Substitutions in a minibinder against ADP-ribose pyrophosphatase

The target is ADP-ribose pyrophosphatase from Actinomycetes.

Target sequence: MAACERENSPPVVPCVGAIVHDDARRLLVIRRGQEPSRGLWSVPGGRVEPGETAAQAVEREVLEETGLRVRAGRVVGRVRIDAGAVVYDVADLACELLDPDPVPRAGDDATEAVFADAATLAALACTPRLVETLGGWGVLPD

Starting binder sequence: SILGQLNTFFRIVDDPKEAVEYQLKLLKETDDPEEKKMIVEDFKKAFQSDIELYERLLKEAEAEQ

Co-folded model of the target and the binder:
Amino acid sequence: MAACERENSPPVVPCVGAIVHDDARRLLVIRRGQEPSRGLWSVPGGRVEPGETAAQAVEREVLEETGLRVRAGRVVGRVRIDAGAVVYDVADLACELLDPDPVPRAGDDATEAVFADAATLAALACTPRLVETLGGWGVLPD
Amino acid sequence: SILGQLNTFFRIVDDPKEAVEYQLKLLKETDDPEEKKMIVEDFKKAFQSDIELYERLLKEAEAEQ
Repeated sequence: MAACERENSPPVVPCVGAIVHDDARRLLVIRRGQEPSRGLWSVPGGRVEPGETAAQAVEREVLEETGLRVRAGRVVGRVRIDAGAVVYDVADLACELLDPDPVPRAGDDATEAVFADAATLAALACTPRLVETLGGWGVLPD
Repeated sequence: SILGQLNTFFRIVDDPKEAVEYQLKLLKETDDPEEKKMIVEDFKKAFQSDIELYERLLKEAEAEQ
């Protein structure tokens, strides 16, 4: 019997995204290094690994992608995506920077990382609908 | 909504085949012509650099003939 394929619902893949503002209310964004959307800008994030909480995952992803240490806070947005074979369950968490004078450095998973103010974000080539989504959550930079 | 799902999808999925399969699923499930148009344009934007790369490499291969 093919147990996994006969369940009532597809498996859930938990994911996180990070909403990180600095003291000037600029938003932390990274430039994607992989398709889809290679070369486009988005917020840091990724899949929750086995044994992690969402908070642990988002803190790890920000560190890996930008070199910045953060503490995860409240969920600011949540989206489920029925991709057919799986359901992606994505929680975007507000995060507090732990270090003074934070300077992001792109990691192996991203090609660039910056804190973007409103004008910078508007000029960047972001993943489709990113700005609209952030606006709906009230987390756009100044 | 479909727009929120598309944004989140493009942030977390890093497999081009899965992205194409999801696009096809959305187009099959969407009846509104305006939403179909938005889905197509969003996916074109997400893959535009690869489309341009593929076209350039193909032209280079043809020129070597």

All structures and outcomes here come from computational prediction, and none is measured in an experiment.

1. The first mutant carries N7->E and S49->W, and ranks far worse than the starting binder, which remains the incumbent. Originally, binder N7 rests against target R129 and binder S49 hydrogen-bonds to target E35. The mutant cannot be placed reliably on the target. A bulky tryptophan may disrupt the loop contact, but the two effects cannot be separated.

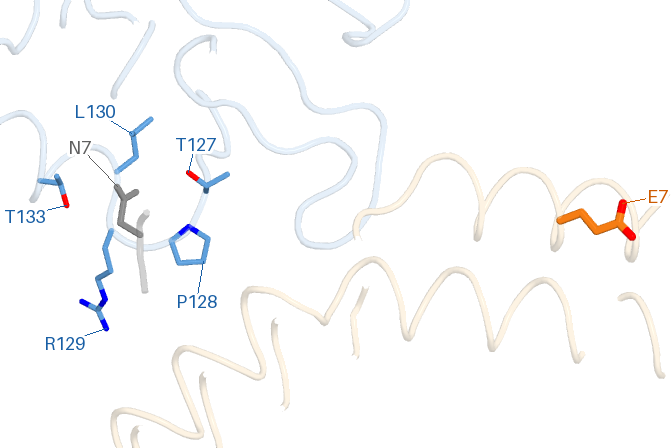
N7->E with target P128, R129 and T133, showing the old side chain in gray, the new one in orange and target residues in blue. Dashes in these pictures mark polar contacts in a single prediction; only those that persist from model to model count as bonds in the text.

2. Together, N7->D and Q23->M are predicted to boost binding, and this mutant becomes the incumbent. Binder D7 keeps the contact with target R129 and adds target L130 and T133, while binder D14 gains a salt bridge to target R47. Position 23 makes no consistent target contact before or after, although methionine could act through the binder's own fold.

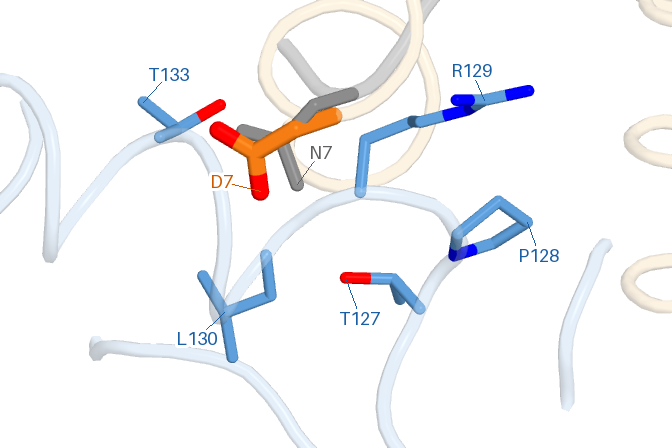
N7->D with target R129, L130 and T133.

3. With D15->P and D42->L, predicted binding is much weaker, and neither is kept. In the incumbent, D15 only grazes target E35 and P36, whereas D42 touches target P128 and forms a salt bridge with target R129. The mutant's placement is uncertain. Leucine cannot keep that bridge, and proline may restrict the loop, so either could contribute.

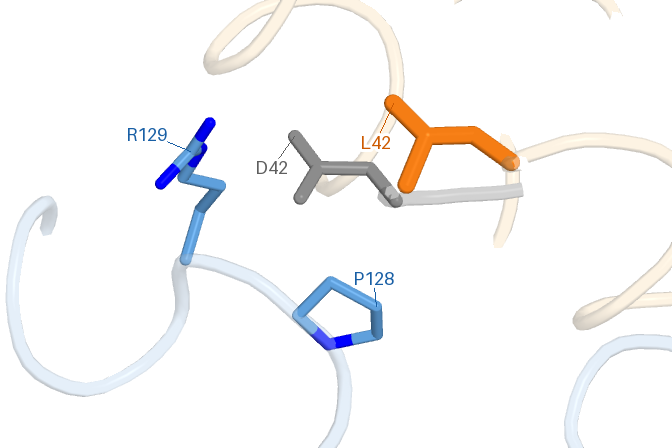
D42->L with target P128 and R129.

4. E18->Q and Y22->R make predicted affinity fall sharply, so the incumbent stands. Binder E18 hydrogen-bonds to target Y88, and binder Y22 lies on target I81 and A83. No dependable arrangement emerges for the mutant. A charged arginine plausibly suits that nonpolar patch less well than an aromatic ring does.

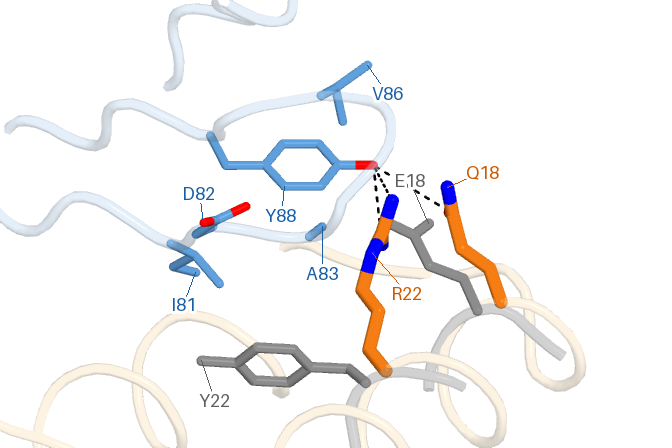
Y22->R and E18->Q with target I81, A83 and Y88.

5. The pair D15->I and A46->R ranks far worse and is discarded. Binder D15 is peripheral in the incumbent, but A46, in helix 3, sits against target P128. Arginine may be too large for the space that alanine occupies, though the mutant complex is too uncertain to show this.

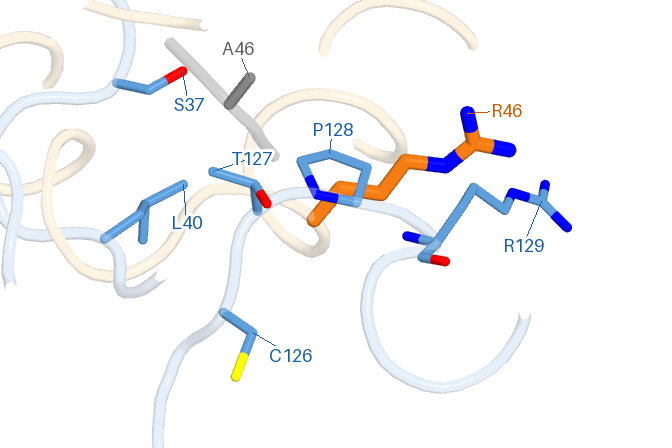
A46->R with target S37, L40 and P128.

6. Combining L3->F, T8->K and Y22->E is predicted to diminish binding greatly, and the incumbent is retained. Its L3 contacts target R129, its T8 target I81 and V90, and its Y22 target I81 and A83. The mutant finds no clear position, perhaps because lysine and glutamate bring charges to the hydrophobic surface around target I81.

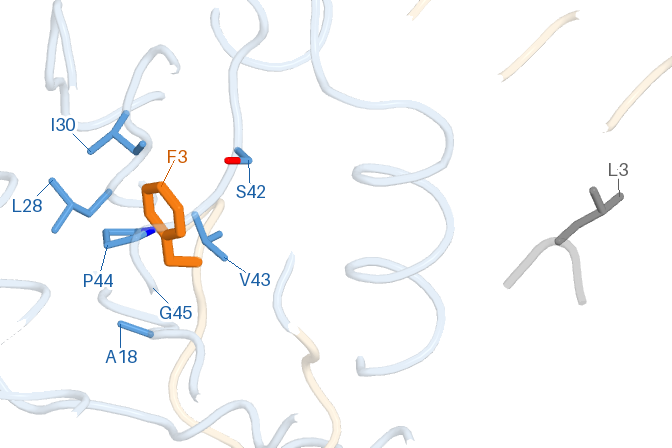
L3->F with target I30, S42, V43 and P44.

7. With D14->M and P16->A, the modelled interface deteriorates, and both are dropped. Methionine gives up the salt bridge from binder D14 to target R47 and only brushes target E35, P36 and R47. Alanine loses the contact that binder P16 makes with target E35. Either loss could account for the decline.

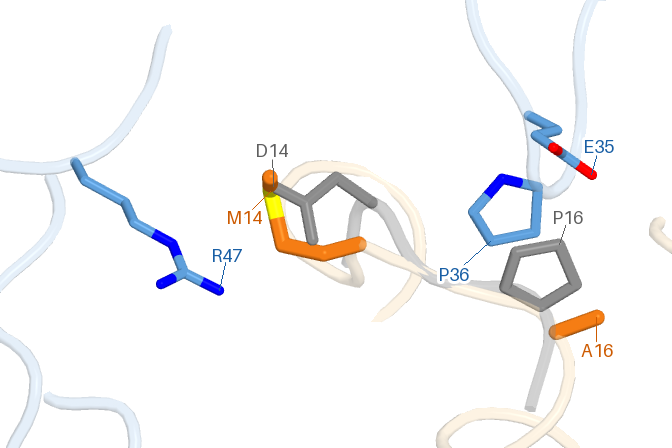
D14->M and P16->A with target E35, P36 and R47.

8. The mutant bearing L3->M, L6->S and D50->N has far weaker predicted binding and is set aside. In the incumbent, L3 leans on target R129, L6 skims target P128, and D50 hydrogen-bonds to the backbone of target S37 and R38. Asparagine would remove a like-charge pairing with target E35, but any benefit appears outweighed. Without a reliable model of the complex, the cause stays open.

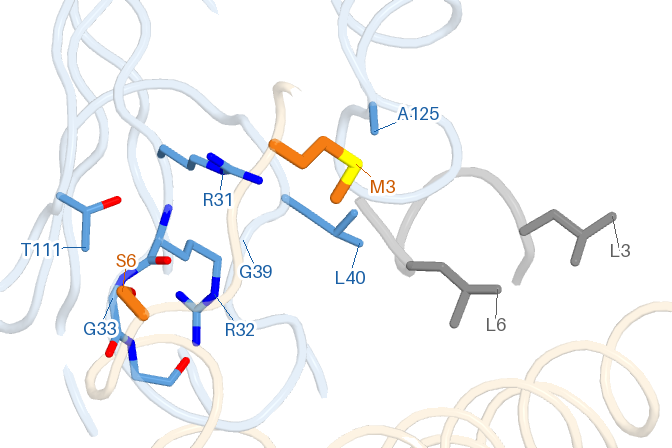
L3->M and L6->S with target R32, Q34 and L40.

9. M38->E, D42->L and K45->E leave predicted affinity about level, and the incumbent is unchanged. Binder L42 lies against target R129 in place of the salt bridge, E45 meets target P128, and E38 has no persistent partner. The bridge is thus dispensable in this setting. That points toward D15->P in mutant 3, unless the new glutamates compensate here.

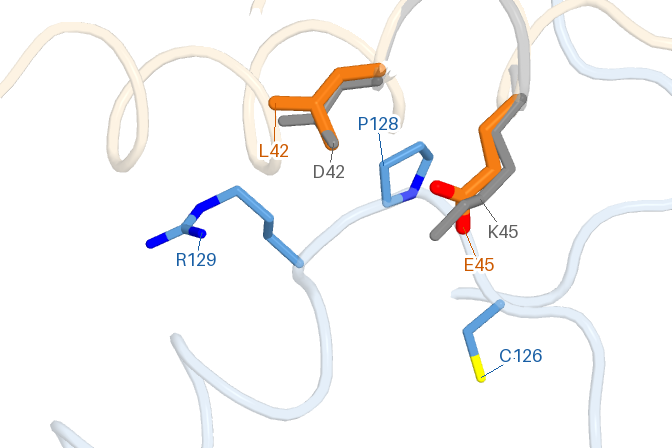
D42->L and K45->E with target C126, P128 and R129.

10. After R11->H and K25->S, the modelled interface deteriorates severely, and neither is adopted. Binder R11 lies along target S42 and V43 and forms a salt bridge with target D92. Binder K25 engages both the backbone and the carboxylate of target D82. The mutant has no trustworthy placement, probably because the shorter, largely neutral side chains cannot maintain these charge pairs.

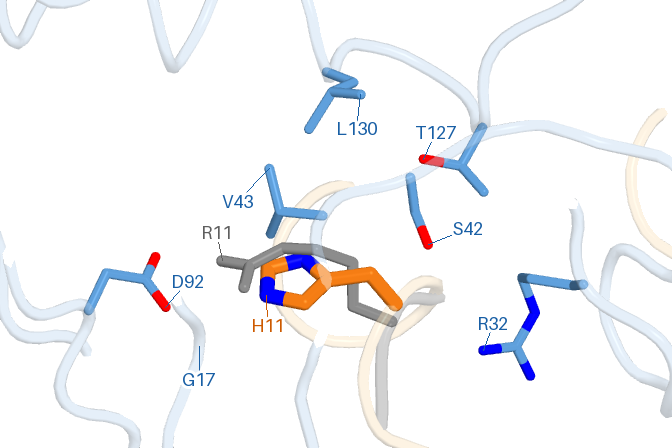
R11->H with target S42, V43 and D92.

11. D15->G with E18->K ranks far worse, leaving the incumbent in place. Binder D15 has little target contact, while E18 accepts a hydrogen bond from target Y88. A lysine side chain cannot accept that bond, and glycine may loosen the loop, but the mutant's contacts cannot be assigned with confidence.

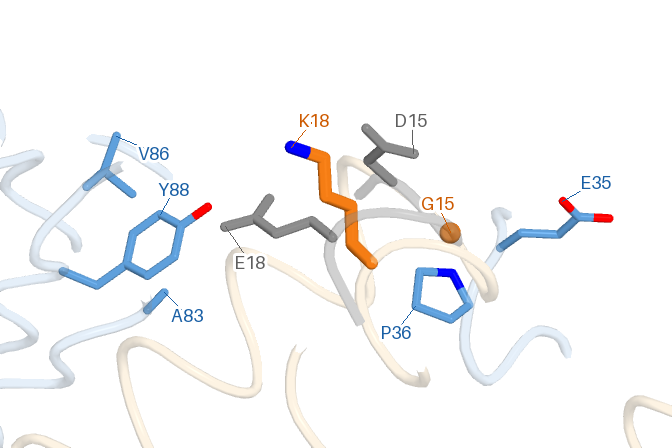
E18->K and D15->G with target E35, P36 and Y88.

12. Under D7->N and S49->Y, predicted binding is essentially unchanged, and the incumbent stays. Binder N7 keeps target R129 and L130, loses target T133 and hydrogen-bonds to the backbone of target P128. Binder Y49 trades serine's hydrogen bond to the target R38 backbone for packing against target R38 and G39. An aromatic ring can evidently fit here, so bulk alone is a doubtful explanation for mutant 1.

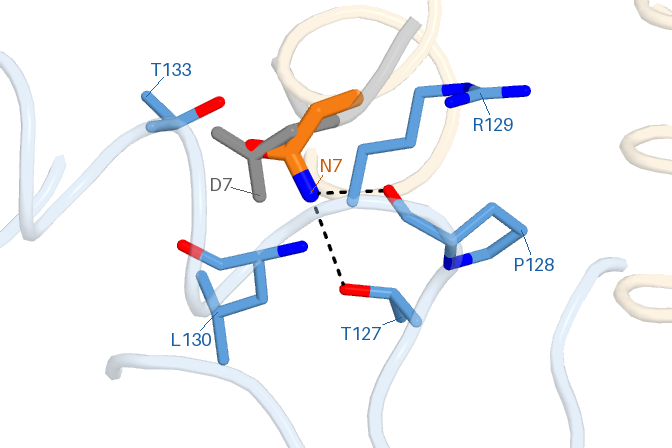
D7->N with target P128, R129 and L130.

13. With G4->P, F9->A and E18->L, predicted affinity rises, and all three pass into the new incumbent. Binder P4 settles on target T133, which glycine hardly reaches, while A9 gives up most of phenylalanine's contact with target I81. Binder L18 exchanges the hydrogen bond to target Y88 for contact with target A83 and V86. These nonpolar neighbours plausibly suit leucine, although its share of the gain is not isolated.

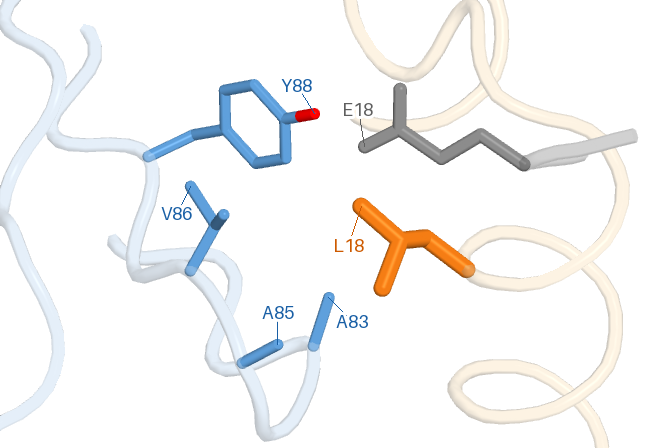
E18->L with target A83, V86 and Y88.

14. D7->E and E62->L improve the modelled interface, and both are carried forward. Binder E7 touches target R129, L130 and T133 as aspartate does, but its charge no longer sits close to target D92, so the longer side chain may relieve repulsion. Position 62, in helix 4, has no regular target contact in either form. The result also suggests that E7 alone does not explain mutant 1, though the background differs.

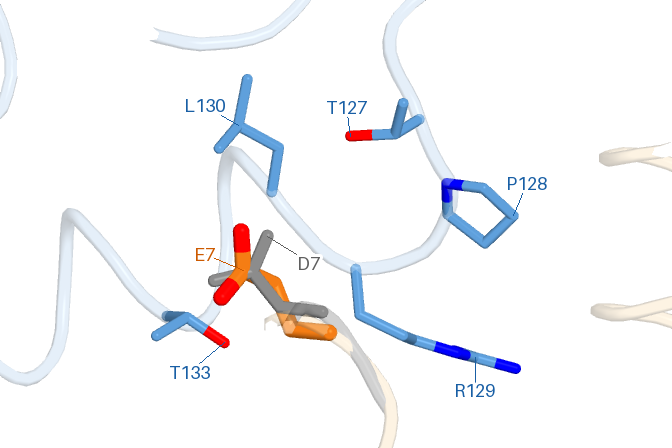
D7->E with target R129, L130 and T133.

15. The set A9->K, D15->L and K45->R is predicted to diminish binding sharply and is not kept. In the incumbent, A9 contacts target I81, K45 contacts target P128, and D15 grazes target P36. The mutant's position is unresolved, but lysine may be unwelcome beside target I81. Every mutant replacing binder D15 has fared badly, hinting at a role in shaping the loop, although it is never changed alone.

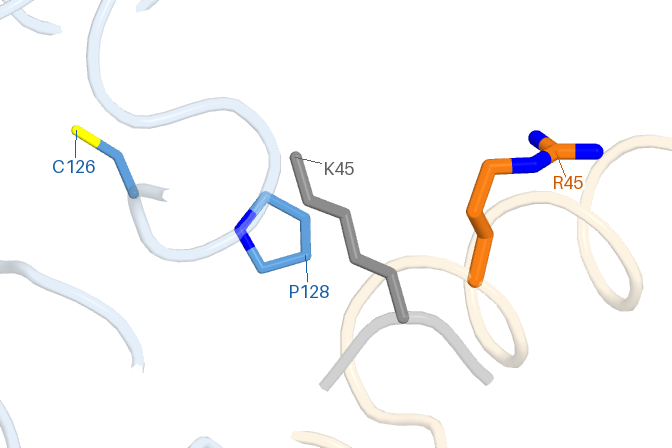
K45->R with target C126 and P128.

16. With E7->D, L18->E and M38->E, predicted binding is weaker, and the incumbent holds. Binder D7 keeps the same packing partners, E18 leaves target V86 to hydrogen-bond with target Y88, and E38 forms a salt bridge with target R129. The added polar contacts apparently fail to make up for losing the nonpolar side chains or shortening residue 7.

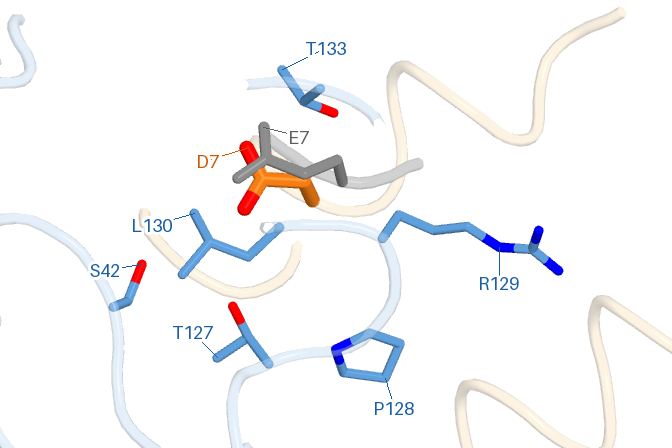
E7->D with target S42, R129, L130 and T133.

17. E7->D paired with V13->I ranks worse and is not adopted. Binder D7 brings its charge near target D92, while I13 keeps target Y88 and adds target I81. Binder A9, P16 and A19 lose contacts as L3, P4 and Q5 gain them. This largely reverses the shifts in mutant 14 and supports glutamate over aspartate at position 7, though isoleucine may share responsibility.

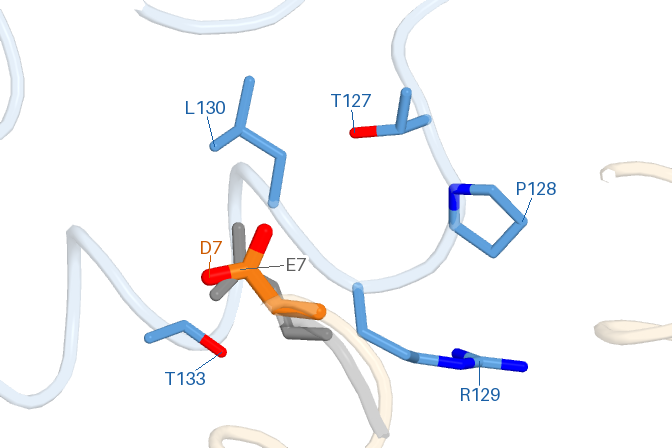
E7->D with target R129, L130 and T133.

18. On substituting A46->M and F47->R, predicted affinity falls steeply, and the incumbent remains. Binder A46 shares a backbone-to-backbone hydrogen bond with target S37, and F47 rests on target P36. In the mutant, the binder shifts and neither new residue holds a contact with the target. Close approach to this target loop may need a small residue followed by a nonpolar one.

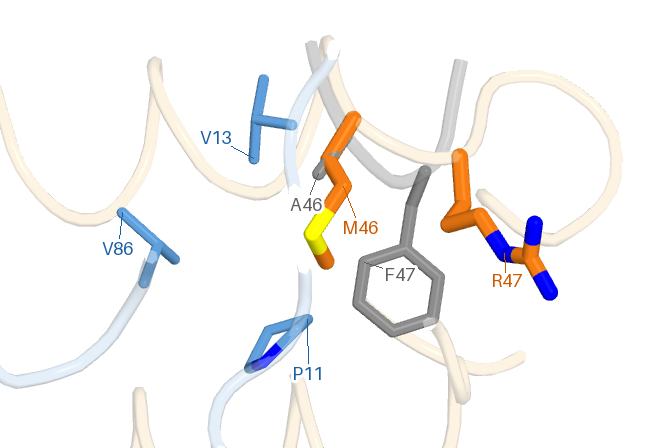
A46->M and F47->R with target P11, V13 and V86.

The best design overall is mutant 14, which differs from the start by G4->P, N7->E, F9->A, E18->L, Q23->M and E62->L. It ranks far better than the starting binder, and its interface is predicted with confidence.

Final binder sequence: SILPQLETAFRIVDDPKLAVEYMLKLLKETDDPEEKKMIVEDFKKAFQSDIELYERLLKEALAEQ

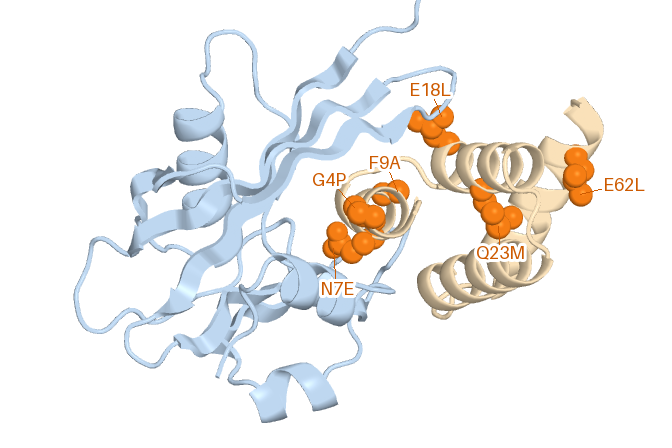
The whole final complex, with the target in pale blue, the binder in pale orange and side chains that differ from the start as orange spheres.

The predictions favor a binder that covers the target's hydrophobic surface at V79, I81, V86, Y88 and V90 with uncharged side chains, here binder T8, A9, I12, V13, L18 and Y22. Around that patch they favor complementary charges: binder R11 with target D92, binder D14 with target R47, and binder K25 with target D82. Glutamate appears preferable to aspartate at binder position 7, against target R129, L130 and T133. Binder A46 and F47 supply a small residue and an aromatic one for target S37 and P36. Binder positions 42 and 49 look more permissive, each accepting a different side chain in one combination.

The changes to avoid, by these predictions, are new charges facing target I81, large residues at binder position 46, removal of the charges at binder positions 11, 14 and 25, and replacement of binder D15. Because every mutant combines substitutions, each of these preferences is an inference.